Designing a nanobody against a four helix bundle protein

The surface this binder covers lies mainly along two helices of a four helix bundle protein from Planctomycetota, and it mixes charged side chains with nonpolar and aromatic ones. The binder is a nanobody of 113 residues.

The target, possibly one domain of a larger protein: MPDMTWWETEEMAVYISKTEAALDDWTMSNSQMRLEQNAVNRTAKKINKILSQTTEPEKKVFLVHLAGRIEGLRQHLTERLKRDIPRQGVAPE

The starting nanobody: DVQLQASGGGSVQAGGSLRLSCVASQNILRFVILGWYRQVPGSQRERVALIVQDLTIYAGSVEGRFTISRDNAKNSIYLQMNNLKPEDSAVYYCRAVDDNGYWGQGTQVTVSS

The predicted pose of the binder on its target:
Amino acid sequence: MPDMTWWETEEMAVYISKTEAALDDWTMSNSQMRLEQNAVNRTAKKINKILSQTTEPEKKVFLVHLAGRIEGLRQHLTERLKRDIPRQGVAPE
Amino acid sequence: DVQLQASGGGSVQAGGSLRLSCVASQNILRFVILGWYRQVPGSQRERVALIVQDLTIYAGSVEGRFTISRDNAKNSIYLQMNNLKPEDSAVYYCRAVDDNGYWGQGTQVTVSS
Repeated sequence: MPDMTWWETEEMAVYISKTEAALDDWTMSNSQMRLEQNAVNRTAKKINKILSQTTEPEKKVFLVHLAGRIEGLRQHLTERLKRDIPRQGVAPE
Repeated sequence: DVQLQASGGGSVQAGGSLRLSCVASQNILRFVILGWYRQVPGSQRERVALIVQDLTIYAGSVEGRFTISRDNAKNSIYLQMNNLKPEDSAVYYCRAVDDNGYWGQGTQVTVSS
């Protein structure tokens, strides 16, 4: 059977890249950011589950890279929501 | 739509080198993943090398011998293959991924002992 976890890993990379761009562009509202916290947490759990199951070194390298990026997203979302940042489109100075 | 055109394949003796090229019809900065795969008849395509953002990933069988790179100005990705072995003989395919996955047409690499 084909190894579906490689395709899932690619999909997570696309999700992470789009979410990084949306957050950098300040296009995400506070309510969207709270929803994204859940999606980021689910993605982090999925990364860790696949990491615990894989024996392929190159897949581990890919997943470790994504784990670092998803943790960065989690921290960025947490910081923005704690500072009570104004609605989308306003970047802090 | 996105077209990827691979070239640079050929025949070479073991220990030799080849450089594969893949030209995209679109700006390659749009893609999240760029890479090279290879296939021998009767087997599934195997990953050879990927670029994910600023990370490069290699199959263990080619690490230290192959180098993937990109030239954004030429909308191209490359695979430099050094110290080639007969087991590297395959059809090589480039791949690019955004919301969709795109494949190039293959280029044959044949390494004789």

Residues are numbered sequentially along each chain, without an antibody numbering scheme, and every change is in the nanobody. All structures and outcomes here are computed, and none has been measured in a lab. Each design is built on the best design so far, initially the starting one, and compared with it.

Q: What happens with Val32 to Phe, Leu50 to Ile, Leu55 to Phe and Arg95 to Ser?

A: Predicted binding is much weaker, and the changes are dropped. In the starting design, Val32 in CDR1 rests on target Ala13, Val14 and Ser17. In CDR2, Leu50 meets target Phe62, and Leu55 meets target Val61 and His65. Arg95 in CDR3 lies against target Trp7 and forms a salt bridge with target Glu10, which serine cannot do. The variant has no reliable pose, so its contacts are unknown.

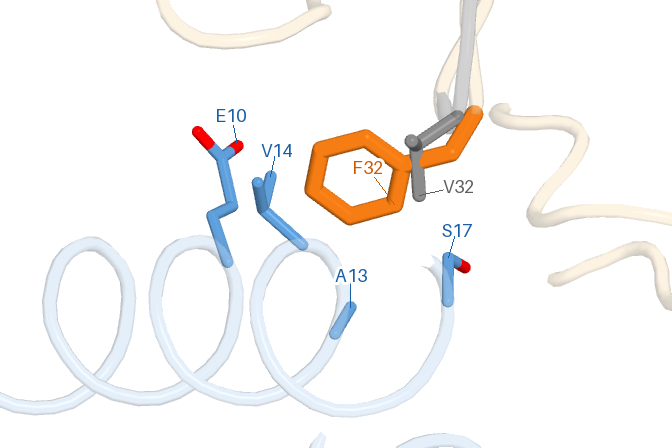
Val32 to Phe, overlaid on the earlier pose near target Ala13, Val14 and Ser17, with the old side chain gray, the new one orange and target residues blue. These views use one predicted model apiece and draw its polar contacts as dashes; only those that persist from model to model count as bonds in the text.

Q: How about Val32 to Thr, Leu55 to Gly, Val97 to Thr and Asn100 to Asp?

A: This set is computed to be strongly unfavorable, and no convincing complex emerges. In CDR3, Val97 only grazes the target and Asn100 has no lasting contact. The likelier costs are a more polar residue at 32 and the loss of the whole Leu55 side chain.

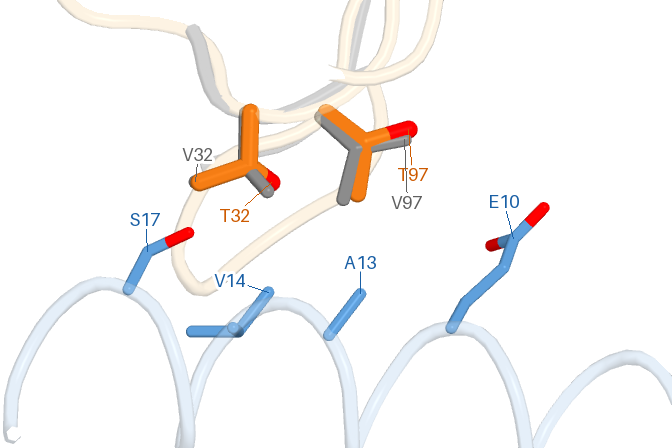
Val32 to Thr and Val97 to Thr, overlaid on the earlier pose near target Glu10, Ala13 and Val14.

Q: What comes of Ile57 to Val, Tyr58 to Lys and Ala59 to His?

A: They are predicted to be very harmful, leaving the binder's placement uncertain. Of these CDR2 residues, only Ile57 makes substantial contact, with target Glu58 and Phe62. Valine shortens its reach, while replacing its two neighbors may disturb the local structure.

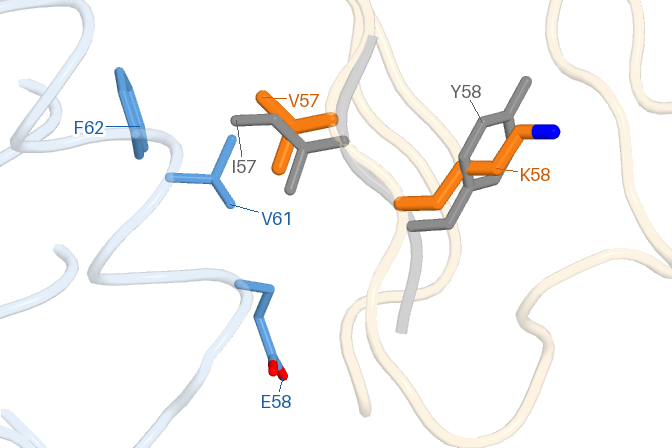
Ile57 to Val and Tyr58 to Lys, overlaid on the earlier pose near target Glu58, Val61 and Phe62.

Q: What follows from Val52 to Ile, Asp54 to Leu, Leu55 to Glu and Arg95 to His?

A: Binding is predicted to be far weaker, with no dependable pose. In CDR2, Val52 sits against target Phe62, while Asp54 has no regular partner. Glutamate would bring a charge beside nonpolar target Val61, and the shorter, mostly neutral histidine is a poor substitute in the salt bridge to target Glu10.

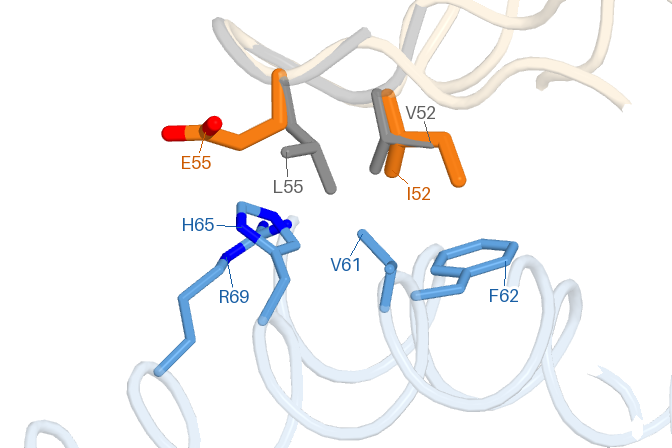
Val52 to Ile and Leu55 to Glu, overlaid on the earlier pose near target Val61, Phe62 and His65.

Q: How does the binder fare with Leu50 to Arg, Tyr58 to Ile and Asp99 to Ala?

A: The result is computed to be highly unfavorable, and the model cannot settle on a complex. Arginine puts a charge where leucine covers target Phe62. Alanine gives up the salt bridge from CDR3's Asp99 to target Lys18. Either could be costly.

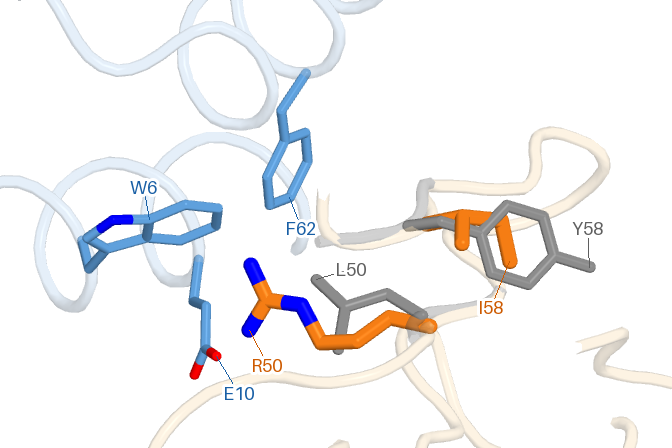
Leu50 to Arg and Tyr58 to Ile, overlaid on the earlier pose near target Trp6, Glu10 and Phe62.

Q: And Val32 to Asp, Ile33 to Thr, Val52 to Ile and Val97 to Thr?

A: Together they are predicted to do great harm, and the pose becomes unreliable. Ile33 in CDR1 lies against target Glu10. An aspartate next door, facing target Ala13 and Val14, would probably have to shed water without gaining a charged partner.

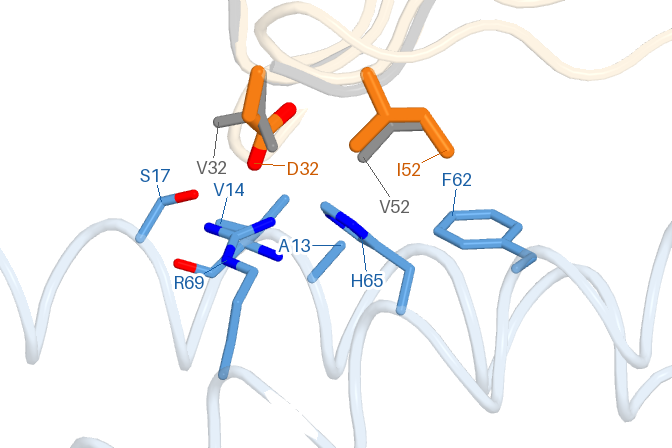
Val32 to Asp and Val52 to Ile, overlaid on the earlier pose near target Ala13, Val14 and Phe62.

Q: What do Leu50 to Phe, Arg95 to Tyr and Asp99 to Glu do?

A: Predicted binding is much weaker, with no trustworthy arrangement of the chains. Glutamate keeps the charge facing target Lys18, but tyrosine removes the one paired with target Glu10. A rigid ring at 50 may also fit target Phe62 less well than leucine.

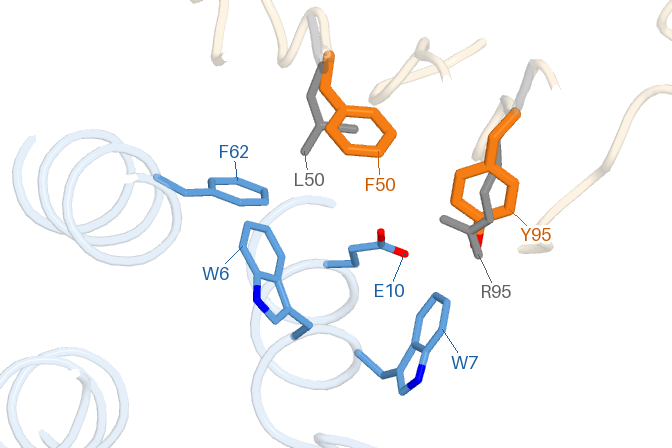
Arg95 to Tyr and Leu50 to Phe, overlaid on the earlier pose near target Trp7, Glu10 and Phe62.

Q: What about Val32 to Trp, Ile33 to Arg, Leu55 to Ser and Arg95 to Glu?

A: The combination is computed to be very unfavorable and gives no clear pose. Glutamate at 95 would face the like charge of target Glu10, and serine offers target Val61 little nonpolar surface. Any benefit from arginine at 33, beside that same target glutamate, cannot be seen here.

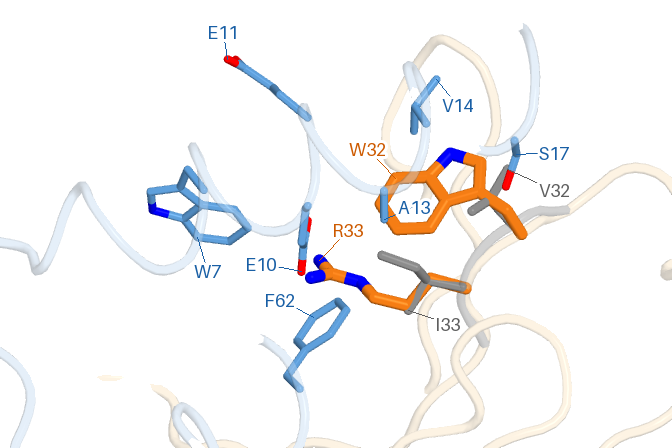
Val32 to Trp and Ile33 to Arg, overlaid on the earlier pose near target Glu10, Ala13 and Val14.

Q: What is the effect of Leu55 to Phe, Ile57 to Thr and Asp98 to Thr?

A: They are predicted to be severely harmful, and the complex is left in doubt. Asp98 in CDR3 only brushes target Val14. The other two changes reshape the side chains covering target Val61, Phe62 and His65, making them the likelier cause.

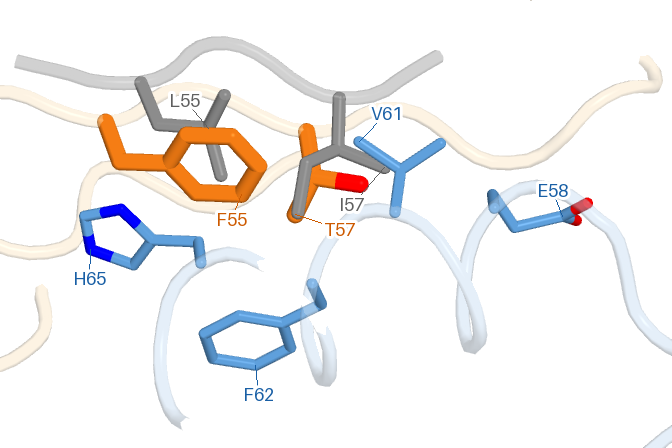
Leu55 to Phe and Ile57 to Thr, with target Glu58, Val61, Phe62 and His65.

Q: How do Ile33 to Val, Asp54 to Lys and Leu55 to Ile turn out?

A: Predicted binding is far weaker, again without a credible pose. Two changes are mild, and the charge reversal at 54 affects a residue with no stable target contact. The old contacts do not explain so large a loss.

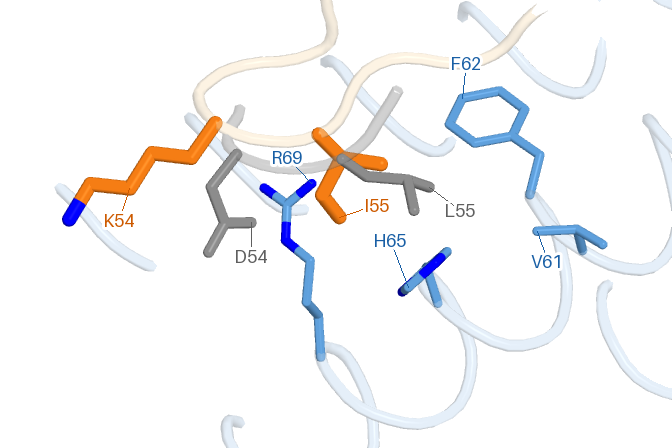
Leu55 to Ile and Asp54 to Lys, with target Val61, His65 and Arg69.

Q: What results from Leu50 to Tyr, Tyr58 to Gly and Arg95 to Trp?

A: This design is computed to be strongly unfavorable and cannot be placed with confidence. Its new rings replace residues that meet target Phe62 and Trp7, but aromatic neighbors do not guarantee a fit. Tryptophan cannot form the salt bridge to target Glu10, and glycine may loosen CDR2.

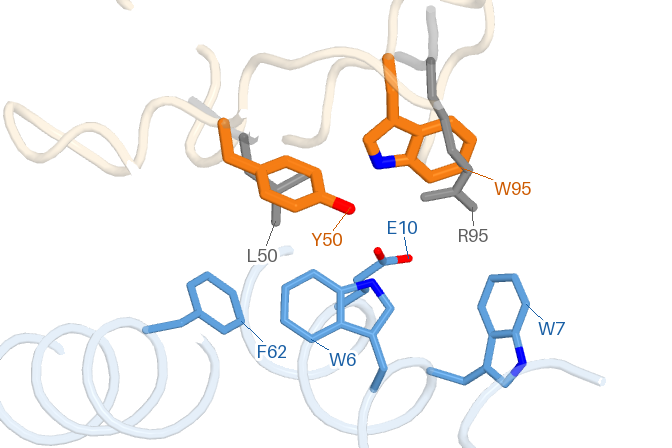
Arg95 to Trp and Leu50 to Tyr, with target Trp7, Glu10 and Phe62.

Q: What happens with Val32 to Tyr, Val52 to Ile, Gln53 to Arg and Asp99 to Glu?

A: Predicted binding is stronger, and all four changes carry forward into the new best design so far. In CDR2, Gln53's hydrogen bond to target Arg69 gives way to a salt bridge from Arg53 to target Glu20. Arg53 also lies against target Arg69, despite their like charges. The larger Ile52 keeps target Phe62 and adds His65, so isoleucine, present in two earlier setbacks, can be accommodated here.

Tyr32 keeps target Val14 and Ser17 and trades Ala13 for Lys18. Glu99 still touches target Lys18 but loses the salt bridge. Elsewhere, binder Ile57 gains target Val61 and binder Val97 settles against target Glu10, while framework Tyr37 loses its hydrogen bond to that glutamate. The new charge pair and added packing plausibly outweigh the losses, though no single change can be credited.

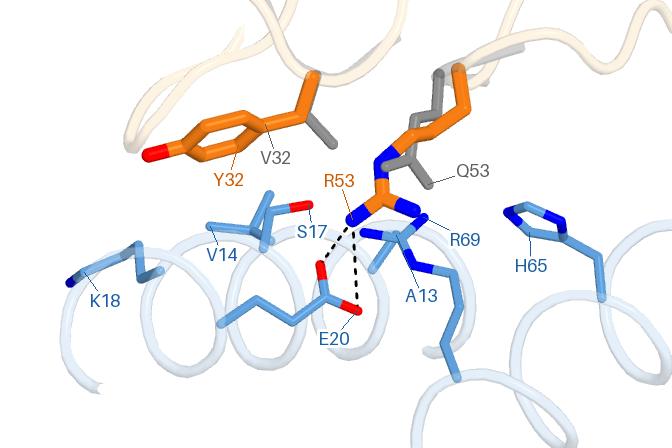
Val32 to Tyr and Gln53 to Arg, with target Val14, Ser17, Lys18, Glu20 and Arg69.

Q: What comes of Ile33 to Thr, Arg53 to Gln and Leu55 to Tyr?

A: These are predicted to be very harmful and are discarded, with no reliable pose found. Glutamine cannot keep the salt bridge to target Glu20. The starting design docks with Gln53, however, so the altered packing at 33 and 55 probably contributes.

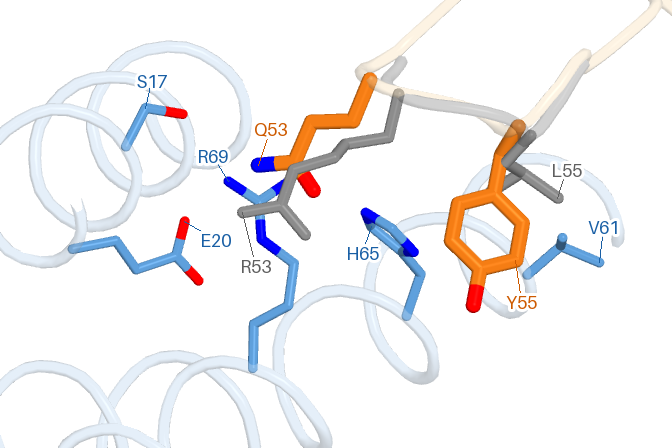
Leu55 to Tyr and Arg53 to Gln, overlaid on the earlier pose near target Glu20, Val61, His65 and Arg69.

Q: How about Ile33 to Arg, Leu55 to Asp, Tyr58 to Val and Asp98 to Ser?

A: Binding is predicted to be much weaker, and the docking is uncertain. Tyr58 and Asp98 make only glancing contact. The other changes put charges in place of nonpolar side chains, probably at a cost in packing against target Glu10, Val61 and His65.

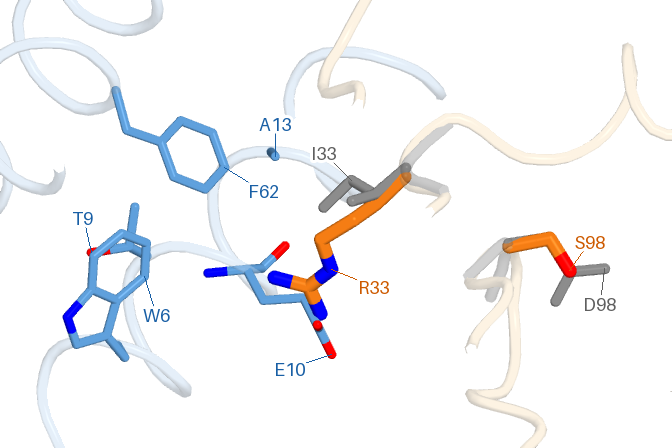
Ile33 to Arg and Asp98 to Ser, overlaid on the earlier pose near target Trp6, Glu10 and Ala13.

Q: What do Tyr32 to Val, Val97 to Ile and Glu99 to Asp do?

A: They are computed to be favorable and are kept, giving a new best design so far. Two restore starting residues: Val32 again covers target Ala13, Val14 and Ser17, and the shorter Asp99 regains the salt bridge to target Lys18. Ile97 only skims target Glu10 and Val14, having less contact with the glutamate than valine had.

In the framework, Tyr37 recovers its hydrogen bond to target Glu10 and Arg47 gains a salt bridge to it, although binder Arg95 loses contact with target Trp7. The richer polar pairing may explain the gain, but the three changes are not tested separately.

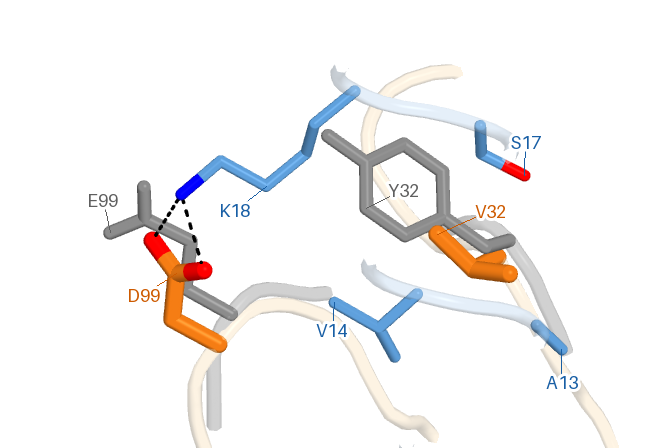
Tyr32 to Val and Glu99 to Asp, with target Ala13, Val14, Ser17 and Lys18.

Q: What follows from Val32 to Phe, Leu50 to Phe and Asp99 to Tyr?

A: The set is predicted to be highly harmful and is dropped, with no convincing complex. Tyrosine at 99 removes the negative charge facing target Lys18, and a ring at 50 may crowd target Phe62. Bulk at 32 is a less persuasive explanation, since tyrosine fits there in an earlier design.

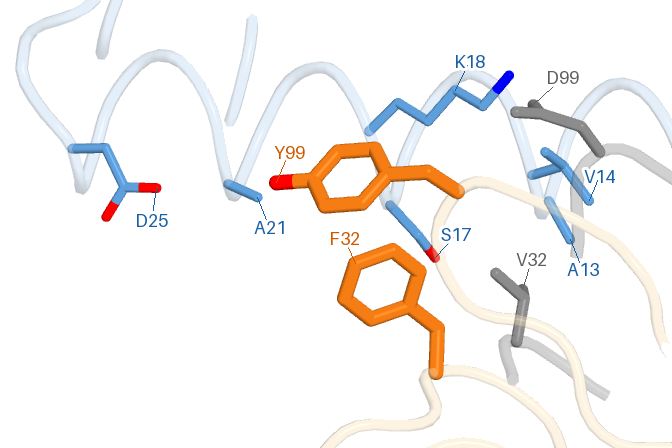
Val32 to Phe and Asp99 to Tyr, with target Ala13, Val14, Ser17 and Lys18.

The best design overall differs from the start by Val52 to Ile, Gln53 to Arg and Val97 to Ile. Its predicted binding is much stronger than the start's, though the modelled interface is only moderately confident.

Its sequence: DVQLQASGGGSVQAGGSLRLSCVASQNILRFVILGWYRQVPGSQRERVALIIRDLTIYAGSVEGRFTISRDNAKNSIYLQMNNLKPEDSAVYYCRAIDDNGYWGQGTQVTVSS

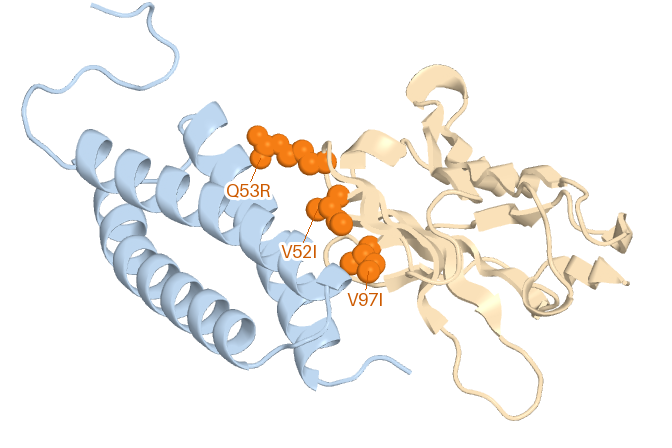
The whole final complex, with the target pale blue, the binder pale orange and side chains that differ from the start as orange spheres.

What this target wants from a binder, according to the predictions, is nonpolar packing flanked by matched charges. They favor binder Leu50, Ile52, Leu55 and Ile57 over the patch formed by target Val61, Phe62 and His65. On the other helix they favor Val32 against target Ala13, Val14 and Ser17, with Ile33 against target Glu10. That glutamate also pairs with binder Tyr37, Arg95 and Arg47, which additionally rests on target Trp6. A long positive side chain at 53 reaches target Glu20, and a short acidic one at 99 pairs with target Lys18.

The predictions argue against replacing Ile33, Leu50, Leu55, Ile57 or Arg95, even with similar residues, or removing the negative charge at 99. Every design that does so is computed to be far less favorable. Each carries several changes, however, so these warnings rest on recurring patterns and not on isolated effects.